# Design review: a nanobody against glutaredoxin

The starting design is a 119-residue nanobody that sits against two helical stretches of glutaredoxin and the loop at its C-terminal end, using all three CDRs and part of its framework. All structures and outcomes here are computed, not measured. Numbering is sequential along each chain and follows no antibody scheme.

Target sequence: MQTLLVKKMQAVIYSNGSQECERMAALLESLGGEFLEYKLNKHFTQRSFENEFGEGATYPQVSLGYKHVGNMHDTLHFLQEKGMLVGQ

Starting design: QVQLQESGGGLVQAGGSLRLSCAASGSLSGAILIGWYRQAPGKEREFVAAIISGGYLYYRDSVKGRFTISRDNAKNTVYLQMNSLKPEDTAVYYCAALIYRSGRLYWYWGQGTQVTVSS

Here is the predicted structure of the unmutated complex.
């Protein structure tokens, strides 16, 4: 058992329902902490998304803990650097 | 469903080069990550290099500039070109894939190939 894993971190995803969003959501949920999924036109509008993340921002957008990490590749990079993509 | 088989390991002098290959049987459709990990005796398995969803390439800092990961989709094969090898690169190298399929996440691992770098 690796003892210094980042556990119980809140993961938040802003999703438009694309395949990329589904893949990211599944990965974030598997991390074992609190997971919150916000869906376009159910929990937020496109306008509010762009106000928050910038005009032209892509889906998904992810926060881990209190840090806005970015889109899917930003998040995968972050998880790799933290050693959280090691497999079971 | 997916089997990964590494090849190309061996004994090489420091400063030398090796090219590892990972042939996949079965579809890599849905892959979030395809890449290489390594494990030296008495140490934990560690990340080396990966191609992640969207085509981005990531490397462990200690291999950046020396190792190059690439992929041939037609041959369903992933490569790790290792240049300027150092004794600390000695390890068993594993090919790995993290795949989202049918609503579930799956990790697939090869059996490993030994790389030994002599000083």
């Amino acid at each position: 058992m690796q003892t210094l894993l980042v556990k119980k971190m809140q993961a938040v995803i802003y999703s438009n329902g694309s395949q990329e969003c589904e893949r990211m959501a599944a990965l974030l949920e598997s991390l074992g902490g609190e997971f919150l999924e916000y869906k376009l036109n159910k929990h937020f509008t496109q306008r509010s998304f762009e106000n928050e993340f910038g005009e032209g921002a892509t889906y998904p957008q992810v926060s881990l803990g209190y840090k806005h990490v970015g889109n899917m590749h930003d998040t995968l990079h972050f998880l790799q650097e933290k050693g959280m993509l090691v497999g079971q | 469903q997916v089997q990964l088989q590494e090849s190309g390991g061996g004994l090489v002098q420091a400063g030398g080069s090796l090219r590892l290959s990972c042939a996949a049987s079965g579809s890599l459709s849905g892959a979030i990550l395809i890449g290489w990990y390594r494990q030296a005796p008495g140490k934990e398995r560690e990340f080396v290099a990966a191609i992640i969803s969207g085509g981005y390439l990531y490397y462990r800092d200690s291999v950046k500039g020396r190792f190059t990961i690439s992929r041939d989709n037609a041959k369903n094969t992933v490569y790790l070109q290792m240049n300027s090898l150092k004794p600390e690169d000695t390890a068993v190298y594993y090919c790995a894939a993290l795949i989202y399929r049918s609503g579930r996440l799956y990790w697939y691992w090869g059996q490993g190939t030994q790389v030994t770098v002599s000083s």

From the binder's CDR3, Y100 lies against target R23 and A26, L105 against A26 and L27, and W107 along L85, V86 and G87. In CDR1, I32 spans target R23 and L76. The CDR2 residues I52, S53, Y56 and Y58 together cover target M72, H73, L76 and H77. In the framework, F47 rests on target Q80, while Y37 touches V86 and hydrogen-bonds to the backbone of L85.

## Round 1: Y100R

Y100R, in CDR3, is predicted to be deleterious, so the starting design remains the running best. The tyrosine lies against target R23 and A26, whereas the arginine variant cannot be placed reliably. With no new contacts to read, the explanation is tentative: a positive charge beside target R23 probably suits this site less than a neutral ring.

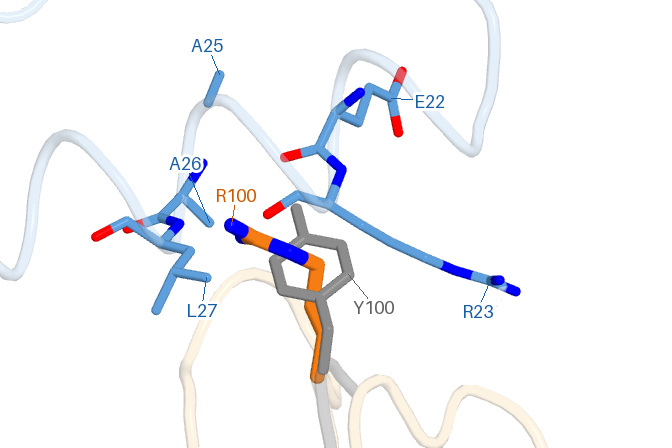
Y100R laid onto the earlier pose near target R23 and A26, with the old side chain in gray, the new one in orange and target residues in blue. Here and below, any dashes link polar atoms that lie close in one sampled model; the text counts only contacts that most of the models share.

## Round 2: I52E

With I52E in CDR2, computed binding goes up, and the edit is carried forward. Isoleucine touches target H73 and L76, while glutamate keeps only L76. Elsewhere, binder L98 comes into contact with target L27, and binder D61 approaches the like-charged target E81. The added hydrophobic contact may help, as may an acidic group near a histidine, but these mixed changes do not clearly explain the gain.

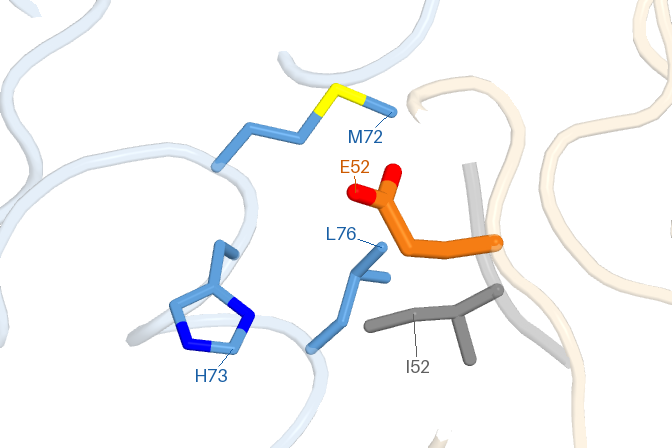
I52E beside target M72, H73 and L76.

## Round 3: S53R

S53R, at the next CDR2 position, lowers computed binding and is dropped. Serine only grazes target E20, R23 and M72. Arginine forms a salt bridge with E20, but also presses against the positively charged R23. Binder L98 loses target L27, and binder D61 moves away from target E81. Repulsion and lost packing plausibly outweigh the salt bridge: where opposite charges sit side by side, a long charged side chain can struggle to reach just one.

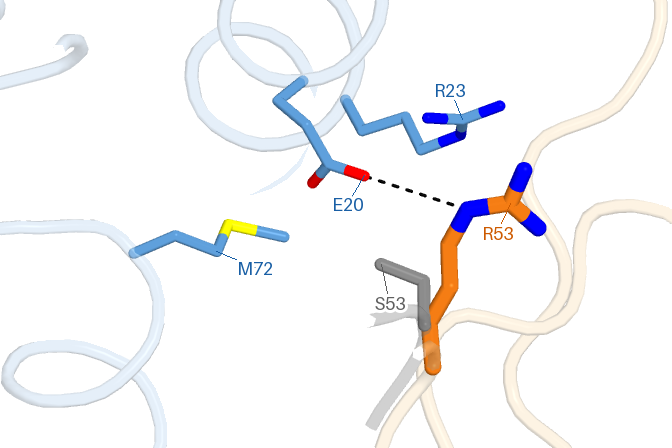
S53R with target E20, R23 and M72.

## Round 4: S53N

S53N is predicted to be neutral, and the running best keeps its serine. Asparagine makes only a glancing contact with target R23, in place of the serine's equally light contacts with E20, R23 and M72. A modest polar side chain seems to fit here without adding anything.

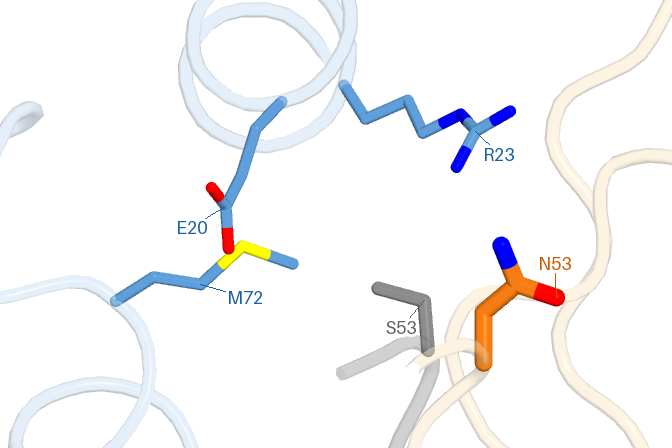
S53N with target E20, R23 and M72.

## Round 5: Y100E

Computed binding goes down with Y100E, so the CDR3 tyrosine stays. Glutamate scarcely reaches target R23 and A26, both of which the ring covers, and binder L98 loses its contact with target L27. A charge complementary to R23 might look attractive, but it yields no salt bridge. Since both charges fare worse than tyrosine, the ring's packing is probably what matters.

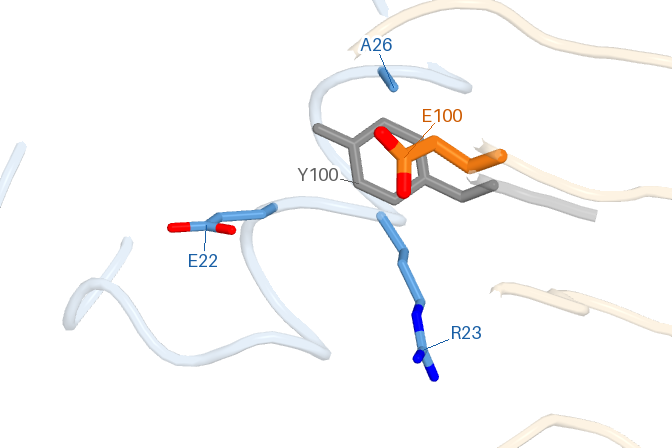
Y100E near target E22, R23 and A26.

## Round 6: L33F

L33F, in CDR1, is predicted to be strongly beneficial and joins I52E in the running best. Leucine touches target L76, whereas phenylalanine reaches L85 in the terminal loop.

The CDR2 contacts rearrange as well. Binder E52 gains a hydrogen bond to target H77, and binder Y56 settles against that same histidine. Binder Y58 gives up its packing and hydrogen bonds with target H73 and bonds to E81 instead. The larger nonpolar ring may fill the space between helix and loop better, and part of the benefit may come from the way CDR2 then sits.

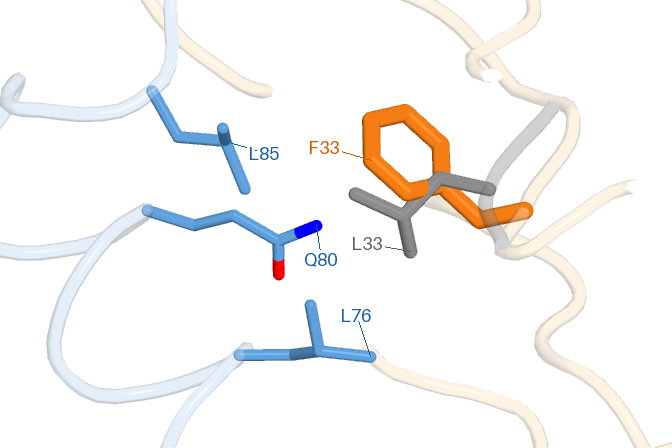
L33F among target L76, Q80 and L85.

## Round 7: Y100N

Y100N sends computed binding sharply down and is not kept. The tyrosine rests on target R23 and A26, but the asparagine variant has no dependable pose from which to read contacts. Asparagine is uncharged, so charge alone cannot account for the losses at this position. What all three replacements share is the removal of a broad aromatic surface.

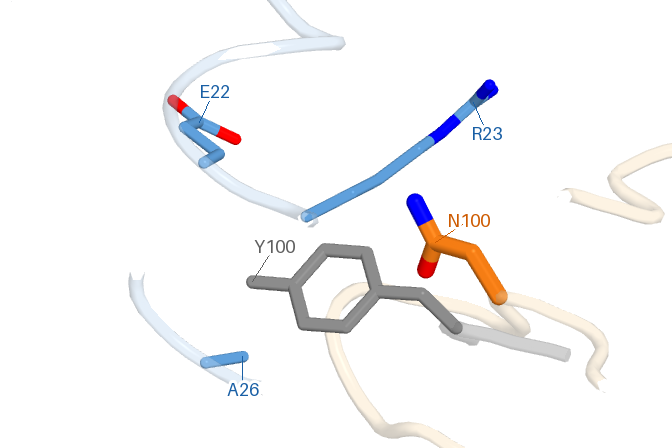
Y100N laid onto the earlier pose, with target E22, R23 and A26.

## Round 8: E52D

E52D leaves computed binding about the same, and glutamate is retained. In the running best, binder E52 hydrogen-bonds to target H73 and H77 and touches L76. Aspartate, one carbon shorter, only brushes M72 and H73.

Binder Y56 also loses target H77, and binder Y58 trades its bond to E81 for packing against H73 and L76. Binder D61 gains a backbone hydrogen bond with target E81. These gains may offset the losses, which suggests that the glutamate's hydrogen bonds are replaceable.

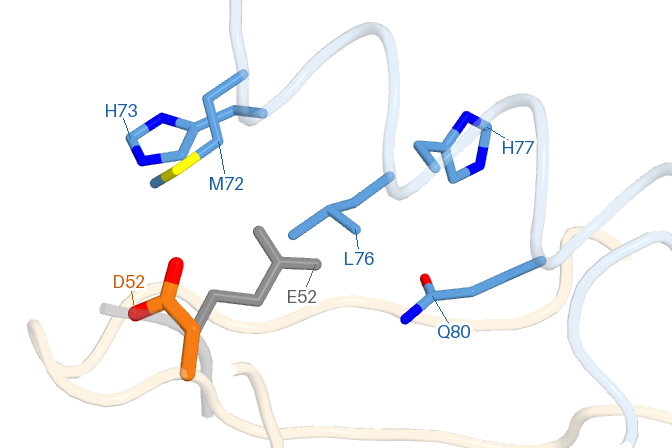
E52D with target M72, H73, L76 and H77.

## Round 9: F33Y

F33Y is predicted to be strongly deleterious, and phenylalanine stays in CDR1. Tyrosine keeps the contact with target L85 and adds both packing and a hydrogen bond with Q80. Binder Y37 also bonds to Q80, and binder Y58 gains contacts with target L76 and the H73 backbone. Against that, Y37 loses target V86, and binder E52 and Y56 lose their holds on target H77.

The extra hydroxyl may be costly to bury, or may push its neighbours out of a better arrangement. New hydrogen bonds alone are a poor guide to the outcome.

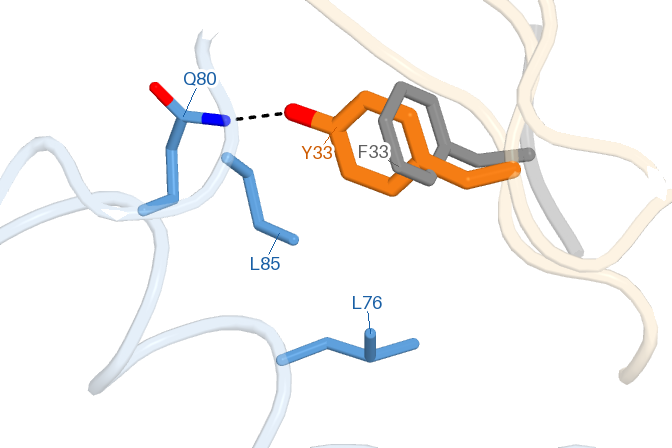
F33Y among target L76, Q80 and L85.

## Round 10: F33I

Under F33I, computed binding falls, leaving the running best unchanged. Where phenylalanine sits against target L85, isoleucine only skims L76, Q80 and L85. Binder Y37 and W107 both lose target V86 too. Hydrophobicity alone therefore seems insufficient: of the four residues compared here, only phenylalanine combines the reach of a ring with a nonpolar tip.

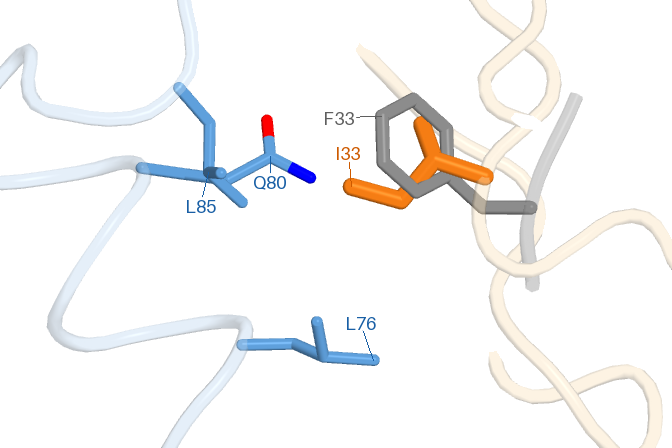
F33I among target L76, Q80 and L85.

## Round 11: S53R

S53R, now made on the design carrying F33, causes a large drop in computed binding and is again discarded. In this background the serine hydrogen-bonds to target E20. The arginine variant gives no trustworthy pose, so contacts cannot explain the result. Losing that bond and crowding target R23, as in round 3, are plausible causes.

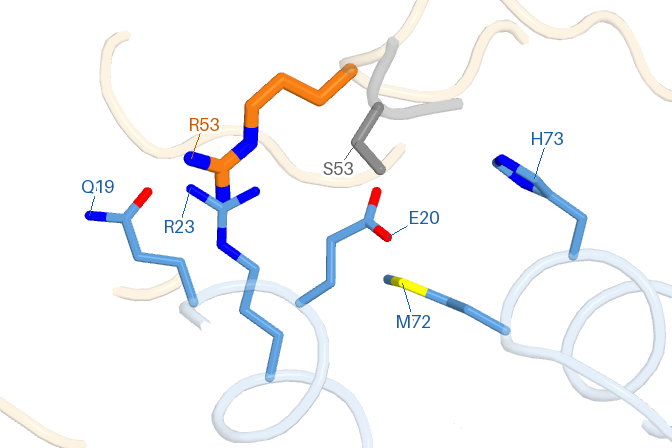
S53R laid onto the earlier pose, near target E20, R23 and M72.

## Round 12: Y56N

The CDR2 edit Y56N is predicted to be highly deleterious and is set aside. Tyrosine lies against target H73 and H77, while asparagine reaches only H73. The hydrogen bonds from binder E52 to target H77 and from binder Y58 to target E81 also disappear. An aromatic face suits histidine rings, and this one may also steady the neighbouring CDR2 contacts.

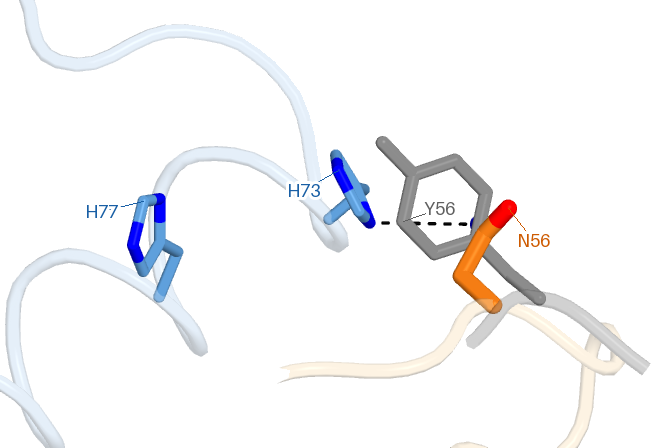
Y56N beside target H73 and H77.

## Round 13: Y56R

Computed binding goes down steeply with Y56R, so tyrosine remains. Arginine keeps target H73 but not H77, the binder shifts on the target, and the same hydrogen bonds from binder E52 and Y58 are lost. Length apparently cannot substitute for the ring, and a positive charge may sit poorly beside the histidines.

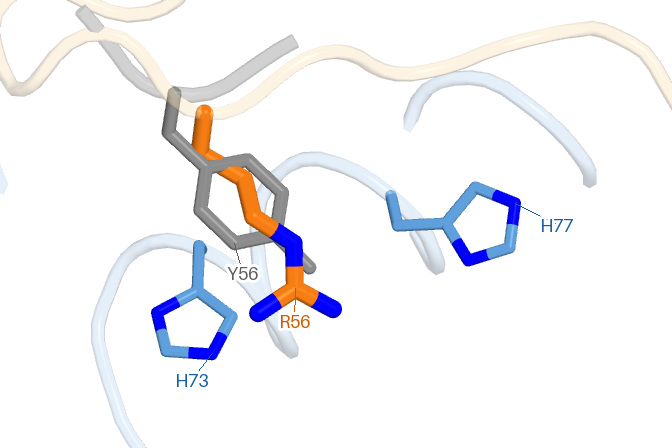
Y56R beside target H73 and H77.

## Round 14: Y56G

Y56G is predicted to be deleterious and is not carried forward. Glycine loses target H77 and hardly meets H73, but the surrounding contacts survive. That may be why it costs less than asparagine or arginine: removing the ring sacrifices its packing, while an ill-suited replacement seems to disturb the neighbours as well.

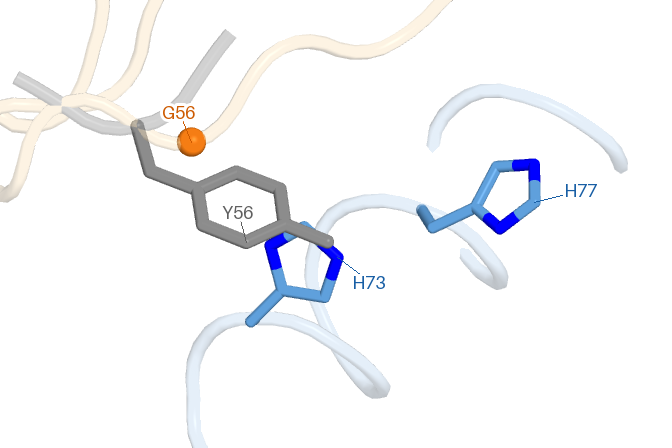
Y56G beside target H73 and H77.

## Round 15: W107L

W107L, in CDR3, greatly reduces computed binding, and the running best keeps tryptophan. The indole stretches along target L85, V86 and G87, whereas leucine touches only G87. Binder Y37 also loses its hydrogen bond to the backbone of target L85. The broad ring probably helps hold the terminal loop against the framework, a job for which leucine appears too small.

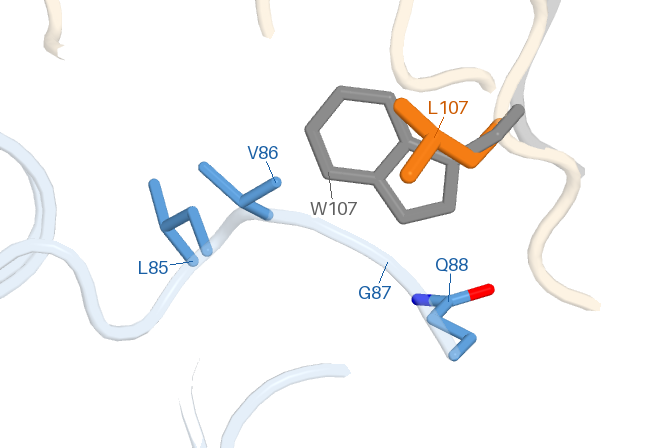
W107L along target L85, V86, G87 and Q88.

## Round 16: Y58L

Y58L, in CDR2, is predicted to be beneficial and enters the running best. Tyrosine contacts target H77 and E81, with a hydrogen bond to the latter. Leucine instead nestles against H73, L76 and H77.

New hydrogen bonds link binder Y37 to target Q80, binder S53 to target R23, and binder D61 to target H77, although binder E52 and Y56 lose their contacts with H77. The compact hydrophobic side chain may fit this helical face more closely, enough to repay those losses.

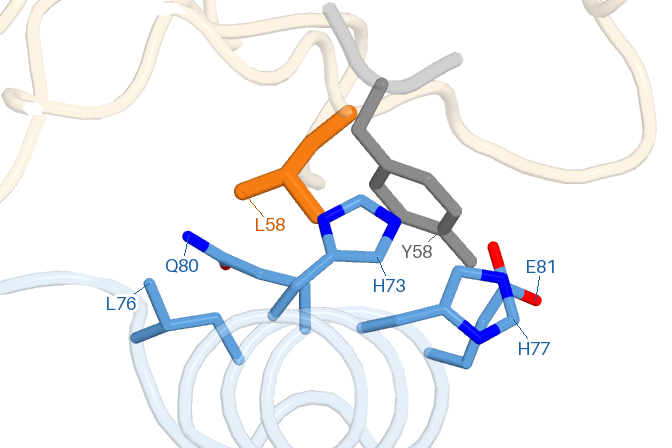
Y58L with target H73, L76, H77 and E81.

## The final design: L33F/I52E/Y58L

The best design overall carries L33F/I52E/Y58L. Its computed binding is far better than that of the start, and its interface is predicted with confidence.

Final design: QVQLQESGGGLVQAGGSLRLSCAASGSLSGAIFIGWYRQAPGKEREFVAAIESGGYLLYRDSVKGRFTISRDNAKNTVYLQMNSLKPEDTAVYYCAALIYRSGRLYWYWGQGTQVTVSS

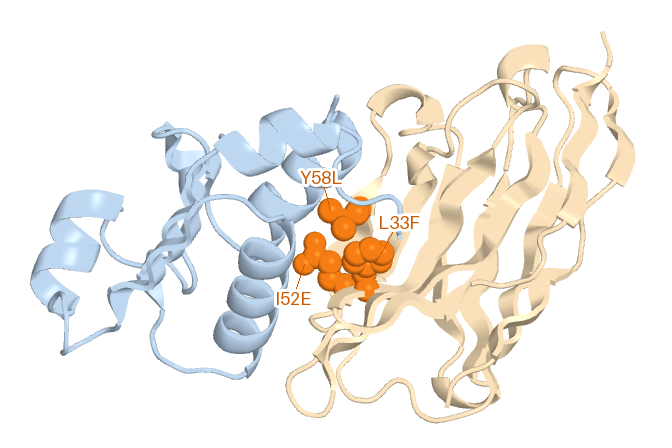
The whole final complex, with the target in pale blue, the binder in pale orange and the L33F/I52E/Y58L side chains as orange spheres.

## What this target wants from a binder

The predictions favor well-fitted aromatic and hydrophobic packing across three patches. On the helix bearing target R23, A26 and L27, they favor tyrosine at binder position 100 over the charged and small polar alternatives tried. At the terminal loop, around target L85 and V86, they favor tryptophan at binder position 107 and phenylalanine at 33. Aliphatic residues do worse at both, and an added hydroxyl at 33 does much worse.

On the helix bearing target H73, L76 and H77, the preferred binder residues are tyrosine at 56, leucine at 58 and an acidic residue at 52, where glutamate and aspartate fare about equally. Binder position 53, facing target E20 and R23, is best kept small and polar. Binder I32, Y37, R45, F47, D61, L98, L105 and W109 also contact the target in the final model, but their preferences are untested.

The predictions argue against arginine at binder positions 53, 56 and 100, against removing the rings at 33, 56, 100 and 107, and against accepting a new salt bridge or hydrogen bond without checking what packing is lost around it.